Designing a minibinder against the antiterminator BglG

The surface the binder covers is mostly helical, with a stretch of loop alongside, and it mixes aromatic, aliphatic and charged side chains. It belongs to BglG, the BGL operon antiterminator from Lactococcus, and the sequence shown may be a single domain.

Target: MSDESNGFKKAKLVSSIINLVKYASMCELNTASIHYNRFLIHVRYFADRFFSNLLIDEADGLYKQMWHLYPIEMGIALRIAEYIMQTYQIKIPESELAYLGVHINRLIQYSSNGTKKGQILEK

Starting binder, 87 residues: MALTREELVEALRKLIVKQALKMFKQMQDKYKEEYKEEYGGEPTPEEVRAYALRKASEYAYDEMLNLFPDEKEAEEVVEEFKKALDQ

Folding the sequences together gives this model.
Amino acid sequence: MSDESNGFKKAKLVSSIINLVKYASMCELNTASIHYNRFLIHVRYFADRFFSNLLIDEADGLYKQMWHLYPIEMGIALRIAEYIMQTYQIKIPESELAYLGVHINRLIQYSSNGTKKGQILEK
Amino acid sequence: MALTREELVEALRKLIVKQALKMFKQMQDKYKEEYKEEYGGEPTPEEVRAYALRKASEYAYDEMLNLFPDEKEAEEVVEEFKKALDQ
Repeated sequence: MSDESNGFKKAKLVSSIINLVKYASMCELNTASIHYNRFLIHVRYFADRFFSNLLIDEADGLYKQMWHLYPIEMGIALRIAEYIMQTYQIKIPESELAYLGVHINRLIQYSSNGTKKGQILEK
Repeated sequence: MALTREELVEALRKLIVKQALKMFKQMQDKYKEEYKEEYGGEPTPEEVRAYALRKASEYAYDEMLNLFPDEKEAEEVVEEFKKALDQ
């Protein structure tokens, strides 16, 4: 259950994140694709957790690993974090940035390389 | 140092379960508050748990499916969440 005021804030944040990813990735995103829709669902869940103060703030090593594996996607995640800091004055925890990076990687990878079965690529 | 696929998947599953556990706790409180505002009373404990379990399970399922489009893997993370919840 959510009120419409909260829904508007979430929709605005979701739209802003999608636009940032669209332009920063330089990928042609097919908004009718299953992969785009899955990413959209993830961004909606992220916004829910963000406005509910439910982001995870603990060191798990994922952040360092994601920078090693997917530096481009982590750069996009940092641009999202900068937008959120400028707009809401809230710092995104490193584990949540890494998590965003993984989902950005899945979107980009499916858009450009056609990876099947949802595997996370290792370099 | 190379991270294996299995190690990365396990870290992601652990994160999803932690997120779902936090969501479960908040969804219980949110449902009680919204119910009281709407109806002036308290929902049953079973109604509260069922709502929170559904919302957190949906979250865990969808997030795992978004990473790995394999329904069996998504069902497994939901079961992992449920086991962690009972501990």

Every structure here is computed, and every change in binding is a prediction rather than a measurement. Each step mutates the running best, initially the starting binder, and is compared with it.

Step 1. Does predicted binding get better or worse with Lys22Arg? Result: Worse, most likely. In the binder's first helix, Lys22 packs against the target's loop residues Leu54 and Ile56 and hydrogen-bonds to the backbone of Leu55. Arginine adds a bond to the Leu54 backbone but leaves Ile56. The extra bond brings no net benefit, and lysine stays.

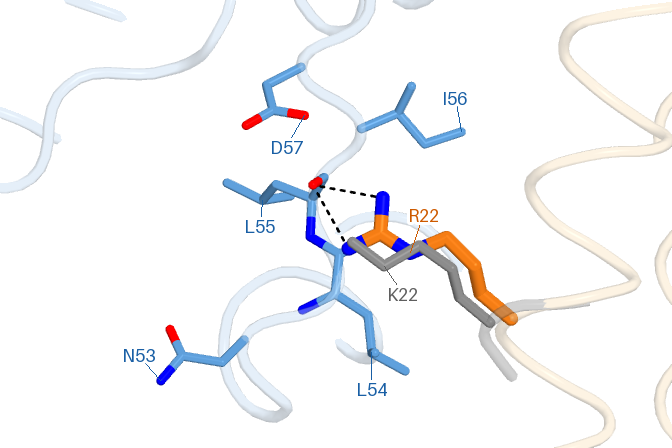
Lys22Arg beside target Leu54, Leu55 and Ile56, with the old side chain gray, the new one orange and the target's residues blue. In every panel, a dashed line is a polar contact in that particular model; a bond that most other predictions lack is treated as absent in the text.

Step 2. Are Leu12Phe and Tyr31Arg together favourable for binding? Result: No, they are predicted to be highly unfavourable. Binder Leu12, in the first helix, rests on target Leu62, Tyr99 and Val102, and phenylalanine also reaches Met66. Position 31 has no steady contact either way. Binder Tyr59 and Asp62 lose their hydrogen bonds to target Arg49 and Tyr45, so the bulkier ring may disturb the fit, though it is not tested alone.

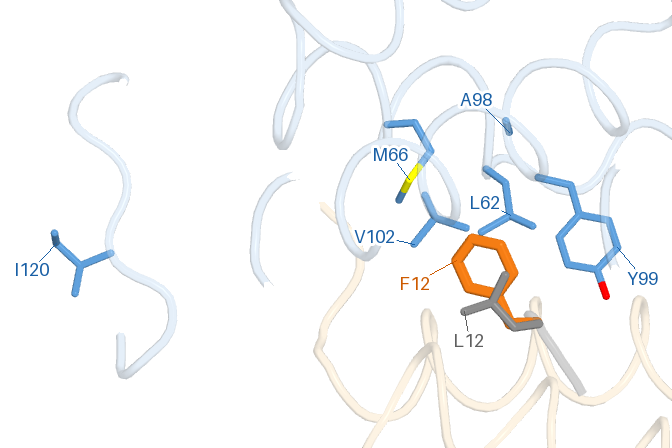
Leu12Phe among target Leu62, Met66, Tyr99 and Val102.

Step 3. What consequence do Met1Phe and Ile16Val have? Result: Predicted binding becomes far weaker. Binder Met1 only grazes target Gln65 and His68, while Ile16, in the first helix, packs against target Tyr99. Valine offers that ring less surface, but the variant has no reliable bound structure from which to assign blame.

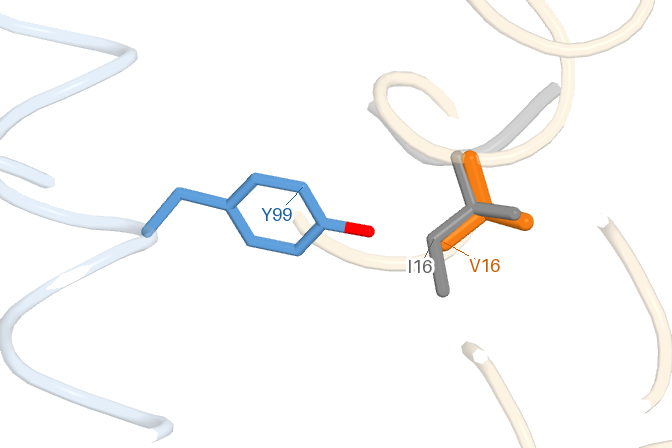
Ile16Val next to target Tyr99.

Step 4. With Arg5Lys and Ile16Leu, does the binder become less sticky? Result: Yes, much less sticky, by prediction. Binder Arg5, early in the first helix, brushes target Ile120 and Glu122. Lysine keeps its charge and leucine keeps the size of Ile16, yet no dependable pose emerges. Shape may matter against target Tyr99, although either mutation could be responsible.

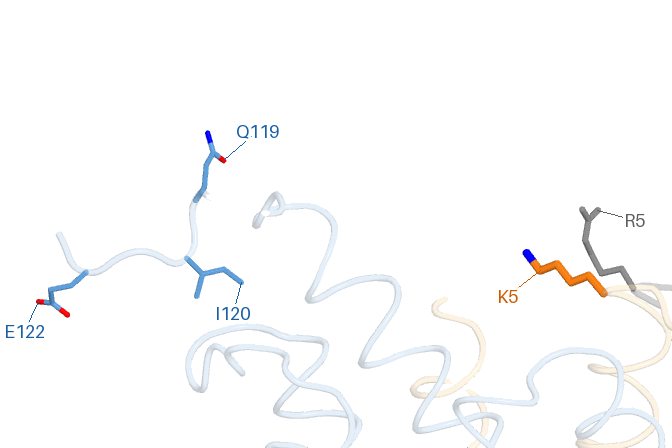
Arg5Lys near target Gln119, Ile120 and Glu122.

Step 5. How does predicted affinity change with Met1Phe and Leu67Tyr? Result: It falls sharply. Leu67, in the binder's second helix, packs against target Val102 and His103, and its backbone hydrogen-bonds to Arg106. Tyrosine may be too large there, but the model cannot place this variant with confidence, and Met1Phe is also a suspect.

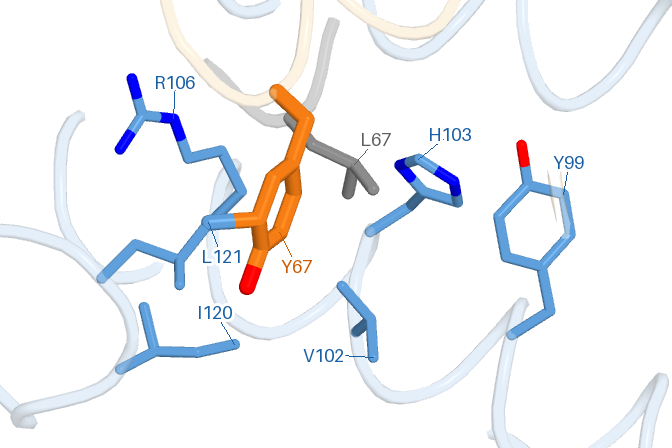
Leu67Tyr near target Val102, His103 and Arg106.

Step 6. Is binding expected to get better or worse with Leu3Ile, Lys30Glu and Lys32Arg? Result: Better, most likely, and this becomes the running best. In the binder's opening loop, Leu3 lies against target Gln65, and isoleucine extends that packing to Leu69. In the first helix, Glu30 now skims target Ser52, while position 32 still has no steady contact. The added hydrophobic contact is a plausible cause, but the three mutations share the credit.

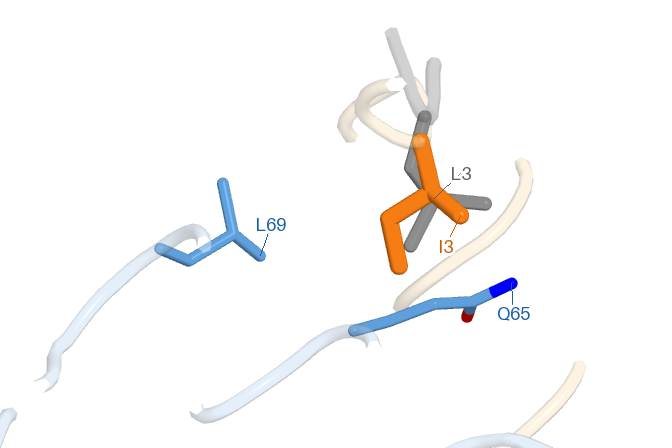
Leu3Ile beside target Gln65 and Leu69.

Step 7. Is the pair Leu15Val and Tyr59Arg favourable? Result: No, the prediction is strongly unfavourable. Binder Leu15, in the first helix, spans target Ile56 and Tyr99, whereas the shorter valine reaches only Tyr99. Binder Tyr59, in the second, packs against target Tyr45 and Arg49 and hydrogen-bonds to the latter. Arginine gains a salt bridge to target Asp48 but brings positive charge close to Arg49. Lost packing and repulsion could both contribute.

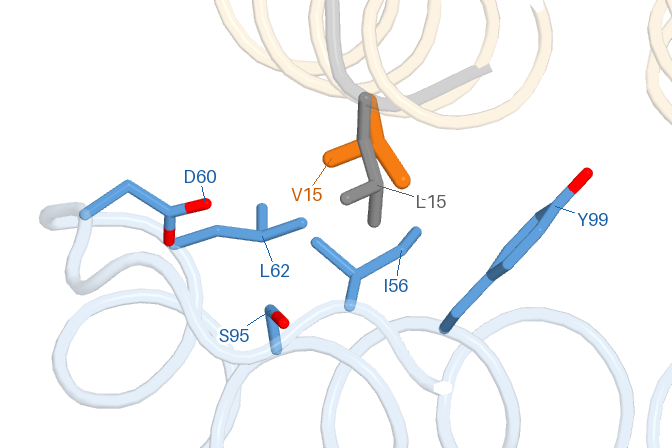
Leu15Val near target Ile56 and Tyr99.

Step 8. What do Asp62Trp and Leu65Asp do to binding? Result: It is predicted to become much weaker. In the binder's second helix, Asp62 packs against and hydrogen-bonds to target Tyr45, and Leu65 grazes target Arg38. Tryptophan replaces a small hydrogen-bond acceptor with a large ring, and aspartate generally favours helices less than leucine. With no trustworthy pose, these remain possible reasons only.

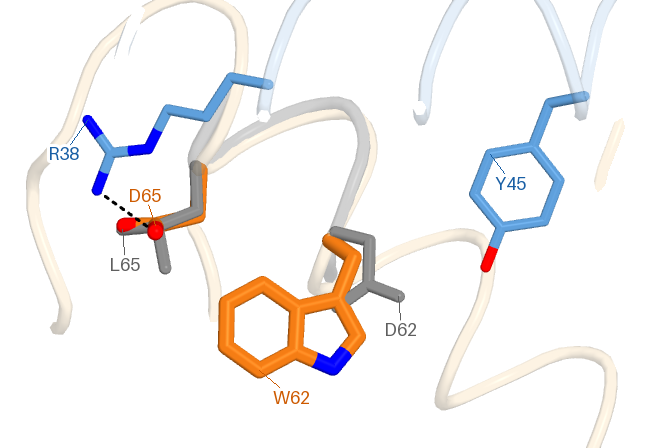
Asp62Trp and Leu65Asp near target Tyr45 and Arg38.

Step 9. Does Met1Gly make the binder less sticky? Result: No, it is modelled as stickier, and glycine is carried forward. In the running best, Met1 has no steady contact, and glycine merely brushes target Gln65. Binder Lys18 even loses its packing against target Glu58, so the contacts do not explain the gain.

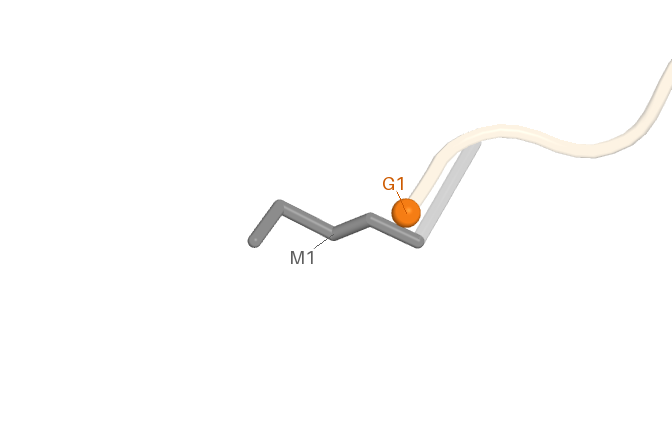
Met1Gly, with no target residue close enough to draw.

Step 10. What happens to predicted affinity with Ala2Pro? Result: It holds about steady, and alanine stays. Either residue in this binder loop only grazes target Gln65. Binder Ile3 loses its backbone hydrogen bond to Gln65, and Glu63 its packing against target Tyr99, at little apparent cost.

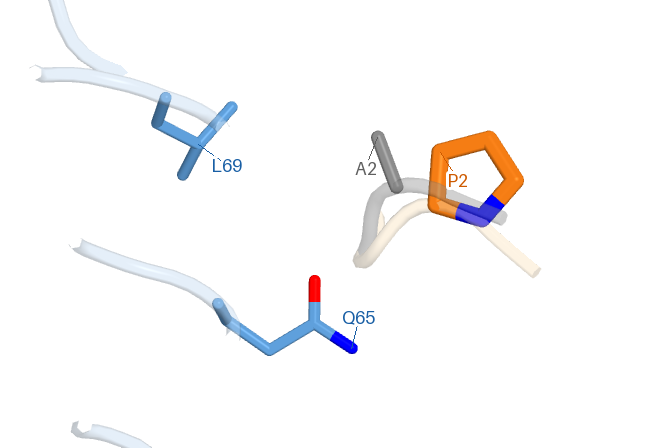
Ala2Pro near target Gln65 and Leu69.

Step 11. Do Lys18Ile, Tyr59Phe and Leu67Tyr make predicted binding better or worse? Result: Far worse, most likely, with no credible pose. Binder Lys18, in the first helix, packs against target Ile56 and forms a salt bridge with Glu58 that isoleucine cannot make. Phenylalanine lacks the hydroxyl that suits target Arg49. Leu67Tyr again accompanies a lost pose, which is suggestive, though it is never tried alone.

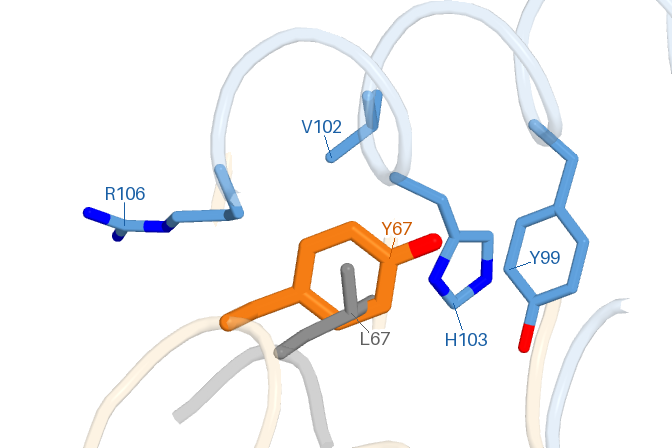
Leu67Tyr near target Tyr99, Val102, His103 and Arg106.

Step 12. Is Lys22Arg favourable in the present running best? Result: No, it is computed to be very unfavourable. Arginine again adds a bond to the backbone of target Leu54, and this time keeps Ile56, so losing Ile56 cannot explain both outcomes. Binder Met23 and Tyr59 stop packing against target Arg49, and Asp62 against Tyr45. In both steps binder Met23 comes to rest on Tyr45, hinting that arginine alters how the binder sits.

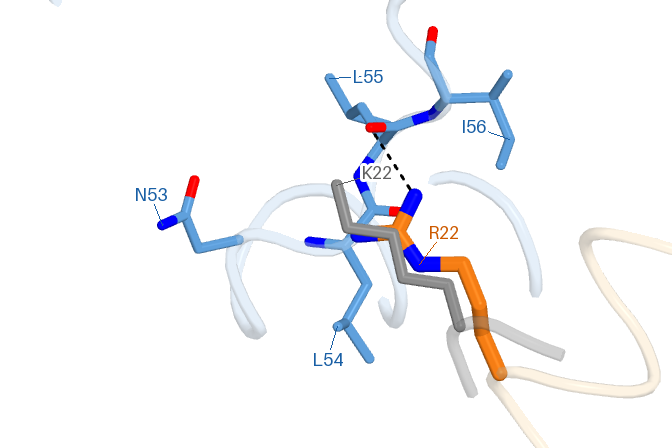
Lys22Arg beside target Asn53, Leu54, Leu55 and Ile56.

Step 13. What consequence does Lys25His have? Result: Essentially none, as predicted binding is about the same. Neither side chain makes steady contact with the target from this spot in the first helix, which probably explains the indifference. Lysine stays.

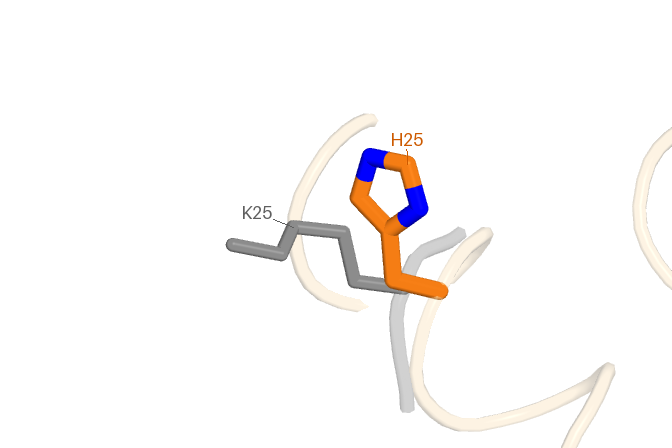
Lys25His, with no target residue near enough to show.

Step 14. Is the binder less sticky with Leu12Lys, Leu65Ser and Leu67Glu? Result: Yes, it is predicted to be less sticky. The pose shifts, and binder Lys12 loses target Val102 and lands near the like charge of Arg49. Binder Glu67 also leaves Val102, hydrogen-bonding to target His42, His103 and, through the backbone, Arg38. Ser65 loses leucine's light touch on Arg38. The new polar bonds seem a poor exchange for hydrophobic packing.

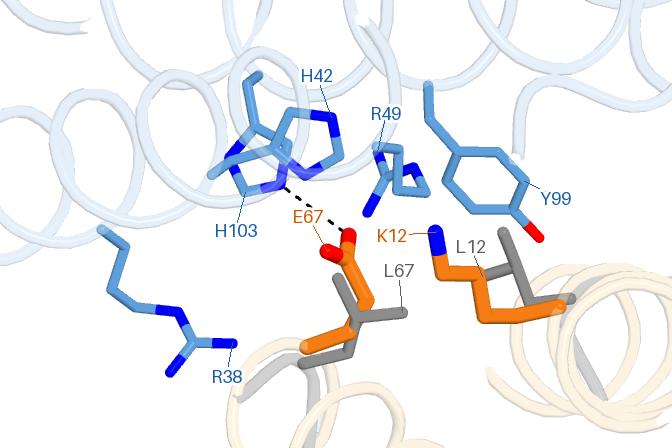
Leu67Glu and Leu12Lys near target Arg38, His42, Arg49, Tyr99 and His103, with the old binder laid onto the new pose.

Step 15. How does predicted affinity respond to Ala11Ile? Result: It falls steeply. Ala11, in the binder's first helix, just touches target Leu62, and isoleucine packs against it. But binder Arg5 and Lys18 lose their packing against target Ile120 and Ile56, and Gln19 its hydrogen bond to Glu96. Despite some new contacts elsewhere, the larger side chain seems to nudge the helix out of place.

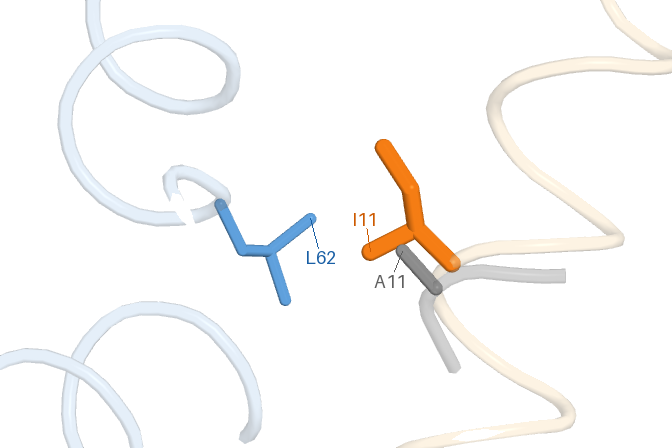
Ala11Ile against target Leu62.

Step 16. Is predicted binding better or worse with Leu12Met, Gln19Ile and Glu63Leu? Result: Much worse, most likely. Methionine keeps the contacts of binder Leu12. Isoleucine at 19, in the first helix, gains target Ile56 but gives up Tyr99 and the hydrogen bond to Glu96. Leucine at 63, in the second, still packs against target Tyr45 and Tyr99 but cannot hydrogen-bond to His42 and Tyr99 as glutamate does. Leaving those polar groups without their partners is a likely cost.

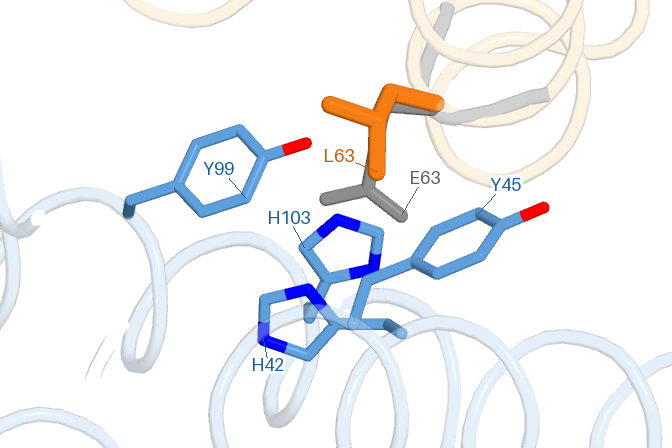
Glu63Leu among target His42, Tyr45, Tyr99 and His103.

Step 17. Is the pair Gln26Gly and Glu58Gln favourable? Result: Yes, it is predicted to be favourable, and both are kept. Glycine gives up most of binder Gln26's contact with target Leu54, while binder position 58, in the second helix, still only brushes target Tyr45. Binder Lys22 gains packing against target Leu55, and Lys18 trades packing on Ile56 for the target's Glu58. The first helix may settle better on the loop, but neither mutation is isolated.

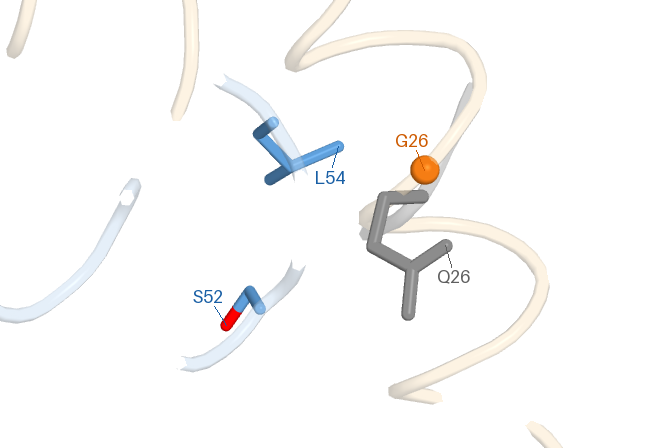
Gln26Gly near target Ser52 and Leu54.

The overall best carries Met1Gly, Leu3Ile, Gln26Gly, Lys30Glu, Lys32Arg and Glu58Gln. It is predicted to bind far better than the start, with a confidently modelled interface.

Final binder: GAITREELVEALRKLIVKQALKMFKGMQDEYREEYKEEYGGEPTPEEVRAYALRKASQYAYDEMLNLFPDEKEAEEVVEEFKKALDQ

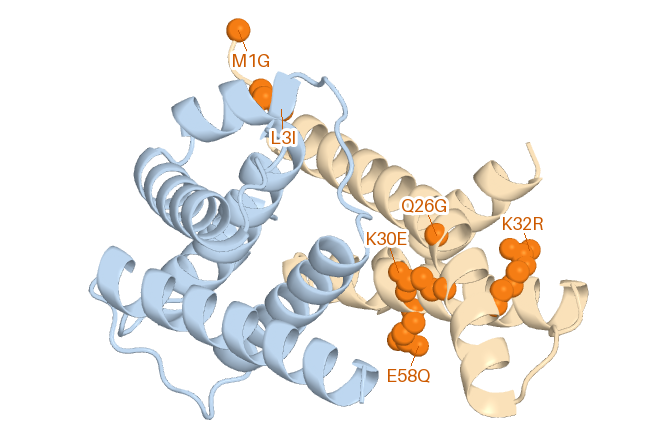
The final complex, with the target pale blue, the binder pale orange and side chains that differ from the start as orange spheres.

What, then, does this target want? The predictions favour medium-sized aliphatic side chains at binder Leu12, Leu15, Ile16 and Leu67, covering target Ile56, Tyr99, Val102 and His103. They favour hydrogen-bonding partners beside these: binder Gln19 for target Glu96, Tyr59 for Arg49, Asp62 for Tyr45, and Glu63 for His42 and Tyr99. Along the target's loop, binder Lys18 supplies the charge for Glu58 and Lys22 bonds to the Leu55 backbone. The gains come from mutations at the edge of the interface or away from it.

The clearest things to avoid are arginine at binder position 22 and the bulk of isoleucine at 11, each tested alone. Less certainly, since the mutations come in groups, the predictions disfavour aromatic or charged residues at 12 and 67, positive charge near target Arg49, and hydrophobic replacements for the binder's polar contacts.